# Shaping a minibinder against an HPt domain

A histidine stood out from a helix in the middle of this binding site, with positively charged side chains on one side and a stretch of small and hydrophobic residues on the other. The target was an HPt domain-containing protein from Candidatus Phycosocius bacilliformis, and the binder was a 76-residue miniprotein that faced it with two helices. All structures and binding effects described here were computed, not measured.

Target sequence: MMRLDITKPDLSTLKSTYLSSLAVDQDRITGLLSELTYGLAEPRTYKELHRIAHAQAGNAATFGFERLGDAARTINQRLNQAHELSAELEAEVIAWLGELQQICRSYR

Starting binder: PPPEEERILRHILRLREELKDLIAERRRRERNGDEEISEDEEEELQFKIQDDREQLQIAIEIFIAQEREERRRRRQ

This is the structural model for those sequences.
């Protein structure tokens, strides 16, 4: 008897794994936003935001979360230009968290 | 192809082009030998290249899974 397909997860498993990663990202970004808001941002704050934004910009699109992907891409592009605080960056991170929270609530 | 498959194929192509550009940038930095490039800048480029490779792999896996699911539905 040949075991076919045991190493190829189905769509449900792939999506569930991704949604779990979004919940982790939501917690991480919330902490990073707090650092921005309270004037405690350090170089690592921007570096971590940038890495999360880069990963979500591609992965969200893959799983069909287009608005989340667009929000992440906006932040990724801003951080490609400069790692610095701005009112625009804070507003973009807040909007990004809003998309994340909406998705995480819908799939719990 | 169905609209969802077309969306994913376009995304795969976009990831492929981004990865090509990042690899070309890495080759440019290697040819120039610029000792003023910080370890942090080099680390971030390597992260982006690796992350794009992983994203491309995932997108291809989703495309294959959707093709498998679509083929199954047509047989019913």
């Amino acid at each position: 008897m040949m075991r076919l397909d045991i190493t190829k997860p189905d769509l449900s498993t792939l999506k569930s794994t991704y949604l779990s990663s979004l919940a982790v990202d939501q917690d991480r970004i919330t902490g990073l936003l707090s650092e921005l808001t309270y004037g405690l941002a350090e170089p690592r704050t921007y570096k971590e935001l940038h890495r999360i934004a880069h990963a979500q910009a591609g992965n969200a699109a893959t799983f069909g979360f287009e608005r989340l992907g667009d929000a992440a891409r906006t932040i990724n592009q801003r951080l490609n230009q400069a790692h610095e605080l701005s009112a625009e960056l804070e507003a973009e991170v807040i909007a990004w968290l809003g998309e994340l929270q909406q998705i995480c609530r819908s799939y719990r | 192809p169905p609209p969802e498959e077309e969306r994913i194929l376009r995304h795969i192509l976009r990831l492929r082009e981004e990865l090509k550009d990042l690899i070309a940038e890495r080759r440019r930095r290697e040819r120039n030998g610029d000792e003023e490039i910080s370890e942090d800048e080099e680390e971030e480029l390597q992260f982006k290249i690796q992350d794009d490779r992983e994203q491309l792999q995932i997108a291809i896996e989703i495309f294959i899974a959707q093709e498998r699911e679509e083929r199954r539905r047509r047989r019913q």

That histidine was the target's His54, hydrogen bonded to the binder's Glu18, Asp51 and Asp52. Each variant carried substitutions in the binder and was compared with the parent, the best design up to that point.

## The far end of helix 2

Ala65→Leu improved predicted binding and was kept. Alanine had rested against the target's Leu11, whereas leucine lightly brushed Pro9, Asp10, Leu11 and Leu14. A larger nonpolar side chain may have covered this mostly hydrophobic edge better, though the contacts were faint.

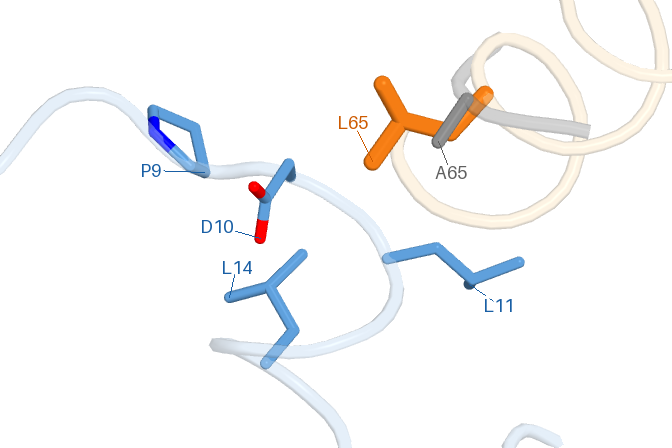
Ala65→Leu beside the target's Pro9, Asp10, Leu11 and Leu14, with the old side chain gray, the new one orange and target residues blue. Only one of the repeated predictions is pictured each time, with dashes for its possible hydrogen bonds; the text follows the consensus of the predictions, so the two can differ.

## Around the target's His54

With Asp51→Asn, predicted binding was sharply reduced. Aspartate had hydrogen bonded to the target's His54 and packed against it and Ala55. Asparagine is similar in size but neutral, and the variant could not be placed reliably on the target, leaving the cause unclear. Asp51 stayed.

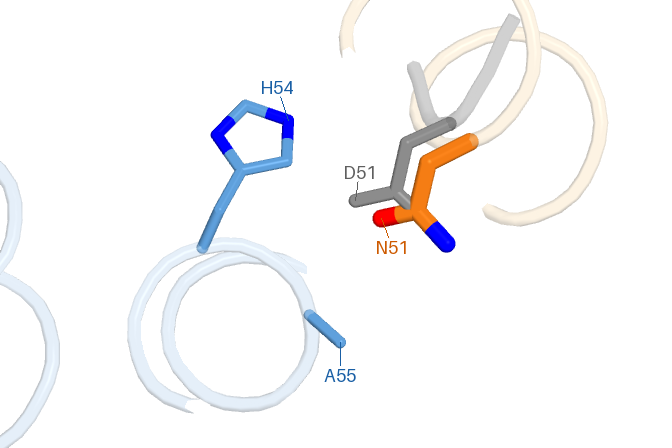
Asp51→Asn near the target's His54 and Ala55.

Lys48→Met was expected to give a much stronger binder, and this variant became the parent. Lysine had lain against the target's His54 and hydrogen bonded to Asn80. Methionine gave up that bond but nestled against His50, Arg51 and His54. A flexible, uncharged chain plausibly suited the histidine rings and arginine stem in this design.

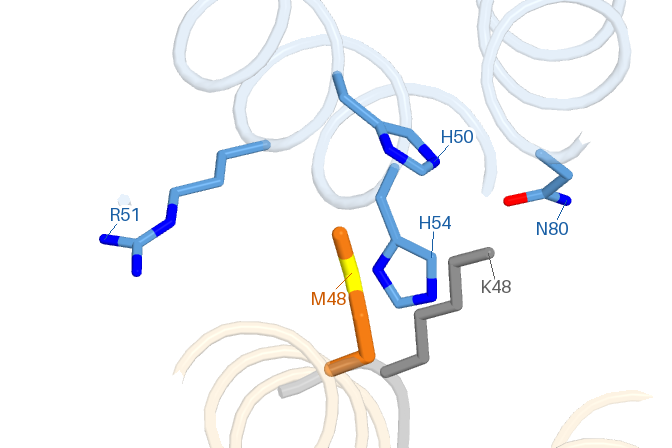
Lys48→Met among the target's His50, Arg51, His54 and Asn80.

At the same position, Met48→Asn greatly reduced predicted binding. The shorter, polar side chain still met the target's His54 but no longer reached His50 or Arg51, which suggested that length mattered here. Methionine was retained.

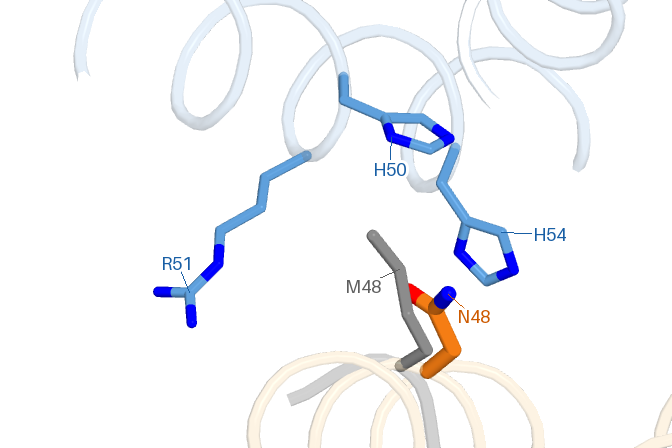
Met48→Asn with the target's His50, Arg51 and His54.

The Asp51→Glu variant was expected to be a weaker binder and was dropped. Glutamate formed a salt bridge with the target's Arg3 but lost aspartate's hydrogen bond to His54 and its packing on Ala55. The binder's Glu18 also let go of His54, and its Glu43 of the target's Arg51. The extra methylene may have unsettled a closely fitted polar network.

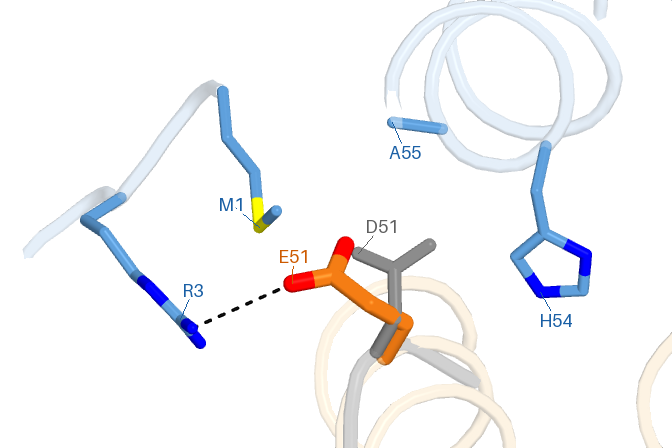
Asp51→Glu near the target's Met1, Arg3, His54 and Ala55.

## The hydrophobic patch and its approach

Predicted binding fell with Ile62→Ser, so isoleucine stayed. It had packed into the patch formed by the target's Leu11, Leu14, Thr62 and Phe63, which serine only grazed. A small hydroxyl-bearing side chain probably left this greasy surface poorly covered.

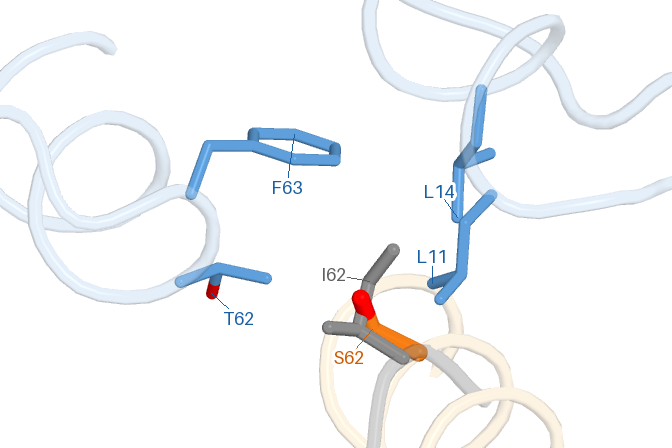
Ile62→Ser facing the target's Leu11, Leu14, Thr62 and Phe63.

Together, Gln55→Ser and Ile58→Leu improved predicted binding, and both entered the parent. Glutamine had hydrogen bonded to the backbone of the target's His54 and Ala55. Serine bonded to Asn59 instead and stayed against Gly58. Leucine kept isoleucine's contact with the target's Phe63 but not those with Met2 and Leu4. The binder's Leu15 also settled onto the target's Gly58, perhaps reflecting a closer fit, but neither substitution could be credited alone.

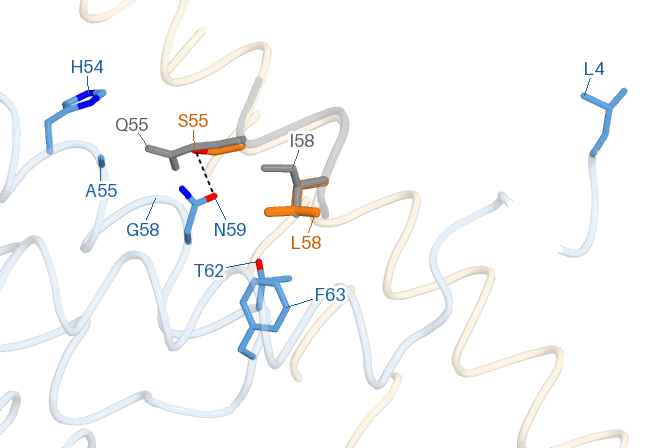
Gln55→Ser and Ile58→Leu with the target's Leu4, His54, Ala55, Gly58, Asn59, Thr62 and Phe63.

## The charged flank and helix 1

The variant combining Leu15→Asn and Glu43→Tyr was expected to be a far weaker binder and was discarded. In the parent, Leu15 had covered the target's Gly58, and Glu43 had formed salt bridges with the target's Lys47 and Arg51. No dependable binding arrangement emerged for the variant. Losing the nonpolar cover, the charge pairing or both could have been responsible.

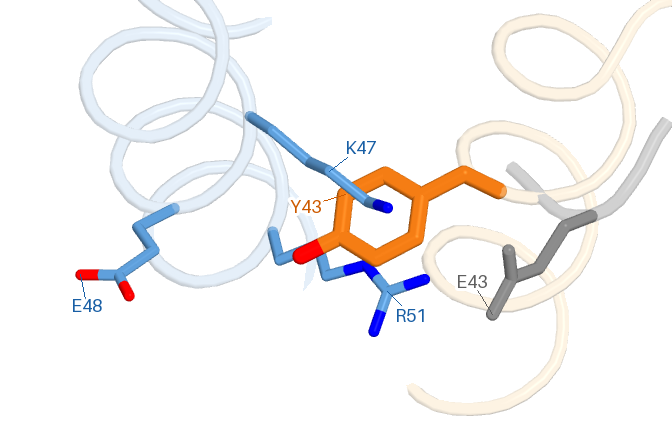
Glu43→Tyr, overlaid on the parent's pose, near the target's Lys47, Glu48 and Arg51.

Glu44→Asp with Phe47→Trp left predicted binding essentially unchanged, and neither was adopted. Aspartate preserved the salt bridges to the target's Lys47 and Arg51, though not the packing on Lys47. Tryptophan extended phenylalanine's contact from Arg51 to His54, while the binder's Met48 lost touch with the target's Arg51. Gains and losses may have balanced.

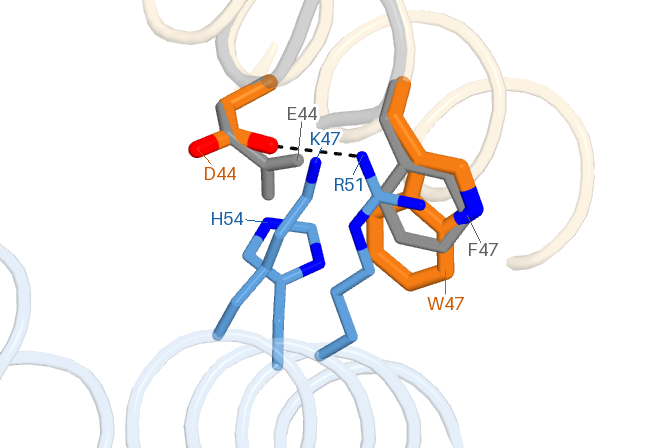
Glu44→Asp and Phe47→Trp beside the target's Lys47, Arg51 and His54.

On helix 1, Ile8→Leu made no real difference to predicted binding. Leucine sat against the target's Thr62, which isoleucine had only skimmed, and the binder's His11 gained a hydrogen bond to that threonine. These additions brought no evident benefit, and the parent stood.

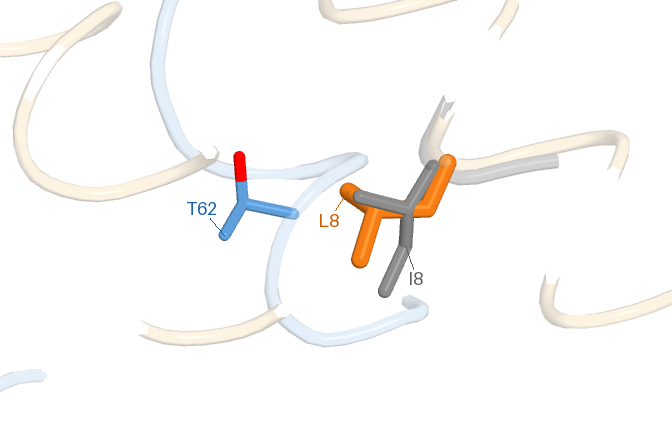
Ile8→Leu next to the target's Thr62.

## Along the target-facing side of helix 2

Predicted binding also held steady with Glu61→Leu, which was not kept. Leucine packed against the target's Leu14, where glutamate had made only glancing contact. The position may have been too peripheral for a nonpolar pairing to matter.

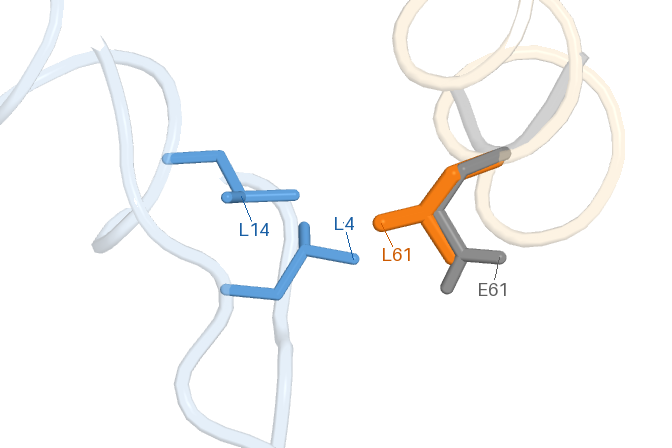
Glu61→Leu near the target's Leu4 and Leu14.

Ile62→Val was expected to bind about as well as the parent, which kept its isoleucine. Valine still met the target's Leu11, Thr62 and Phe63, and the binder's Leu58 took over the contact with the target's Leu14. Unlike serine, a branched nonpolar side chain apparently covered enough of the patch.

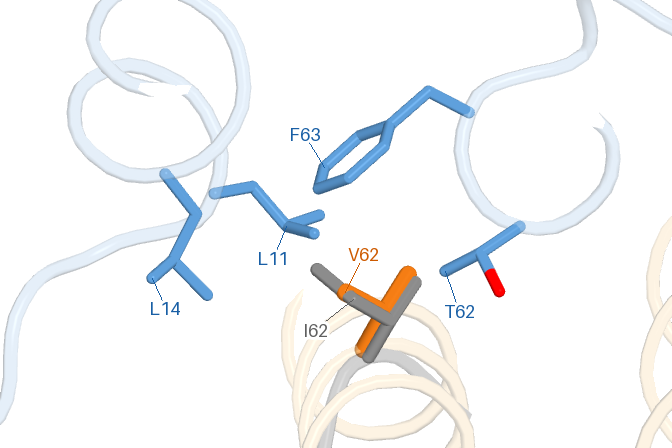
Ile62→Val facing the target's Leu11, Leu14, Thr62 and Phe63.

After Asp51→Ser, predicted binding was about the same, and the parent remained. Serine made only faint contact with the target's His54 and Ala55, without aspartate's hydrogen bonds. Neither those bonds nor the charge therefore seemed essential, at least in this parent. Tight space might explain why serine was tolerated and glutamate was not, but the contacts did not explain the earlier result with asparagine.

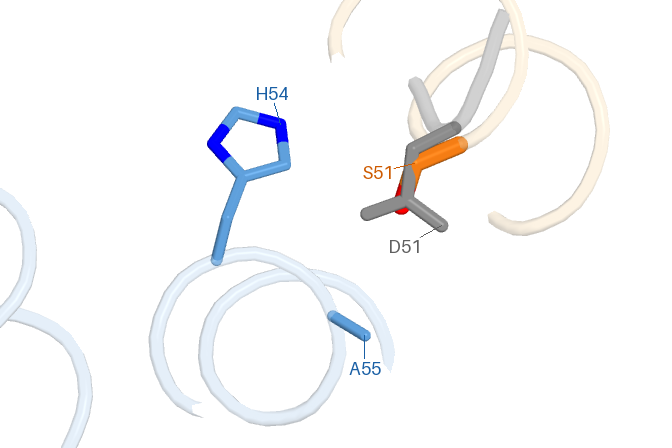
Asp51→Ser near the target's His54 and Ala55.

Pairing Ala59→Leu with Glu61→Gln strongly reduced predicted binding, and both were dropped. Leucine pressed on the target's Thr62 and glutamine on Leu14, where the old residues had hardly reached. Meanwhile the binder's His11 lost its packing on the target's Gly58 and Thr62, and its Leu15 left Gly58. Added bulk at position 59 may have pushed helix 1 away, although that substitution was never tested alone.

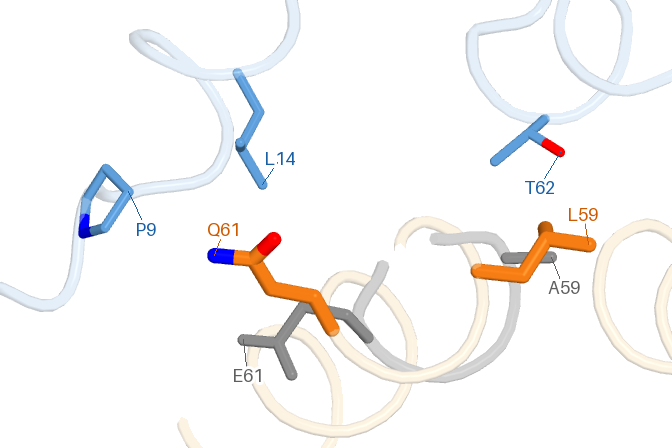
Ala59→Leu and Glu61→Gln with the target's Pro9, Leu14 and Thr62.

## Beside the target's Arg51

On its own, Phe47→Trp left predicted binding unchanged and was not carried forward. The larger ring again added the target's His54 to its contact with Arg51, while the binder's Met48 came off that arginine and its Arg7 lost a salt bridge to the target's Glu66. Either aromatic seemed adequate.

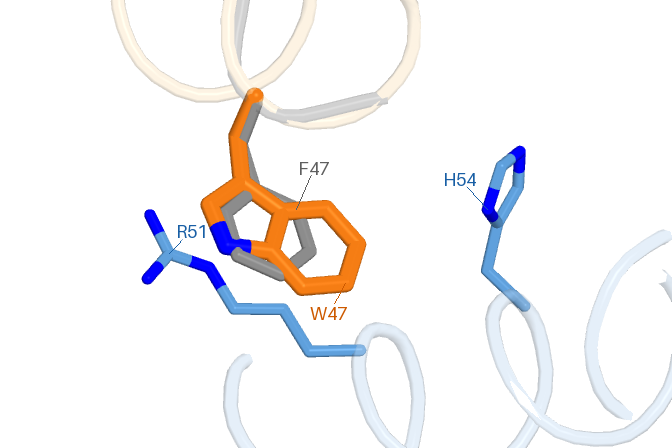
Phe47→Trp against the target's Arg51 and His54.

The reversion Met48→Lys had little effect on predicted binding, and methionine stayed. Lysine regained the hydrogen bond to the target's Asn80 and kept touching His54, but lost His50 and Arg51. The contacts did not explain why methionine's large earlier advantage had vanished. It may have depended on the surroundings, since positions 55 and 58 had changed in between.

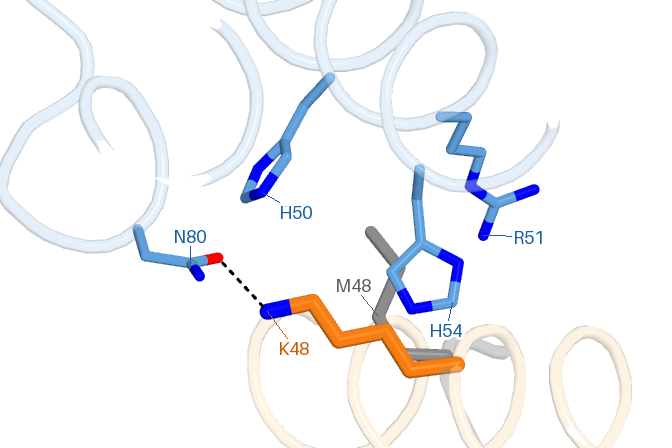
Met48→Lys among the target's His50, Arg51, His54 and Asn80.

## The assembled interface

The best design overall carried Lys48→Met, Gln55→Ser, Ile58→Leu and Ala65→Leu. It was expected to be a much stronger binder than the starting design, and its interface was modelled with confidence.

Final binder: PPPEEERILRHILRLREELKDLIAERRRRERNGDEEISEDEEEELQFMIQDDRESLQLAIEIFILQEREERRRRRQ

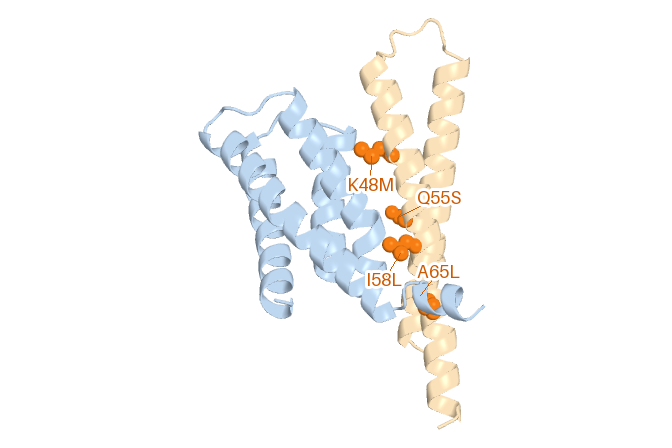
The final complex, with the target pale blue, the binder pale orange and side chains that differ from the start as orange spheres.

Around the target's His54, the predictions favored a long side chain at binder position 48: methionine, or lysine in the later parent, but not asparagine. Position 51 accepted aspartate or serine, while asparagine and glutamate were disfavored. Facing the target's Lys47 and Arg51, the favored design kept acids at binder positions 43 and 44 and an aromatic at 47.

At the hydrophobic patch, the predictions favored isoleucine or valine over serine at binder position 62, leucine over alanine at 65, and Ser55 with Leu58 as a pair. Extra packing at positions 8, 47 and 61 brought no predicted gain.

Between these regions, the binder's His11 and Leu15 lay close over the target's Gly58. The predictions argued against combining bulk at 59 with glutamine at 61, and against replacing Leu15 and Glu43 together with asparagine and tyrosine. Overall, they favored a binder that answered the basic flank with acids, covered the hydrophobic patch and left room for helix 1 to lie close.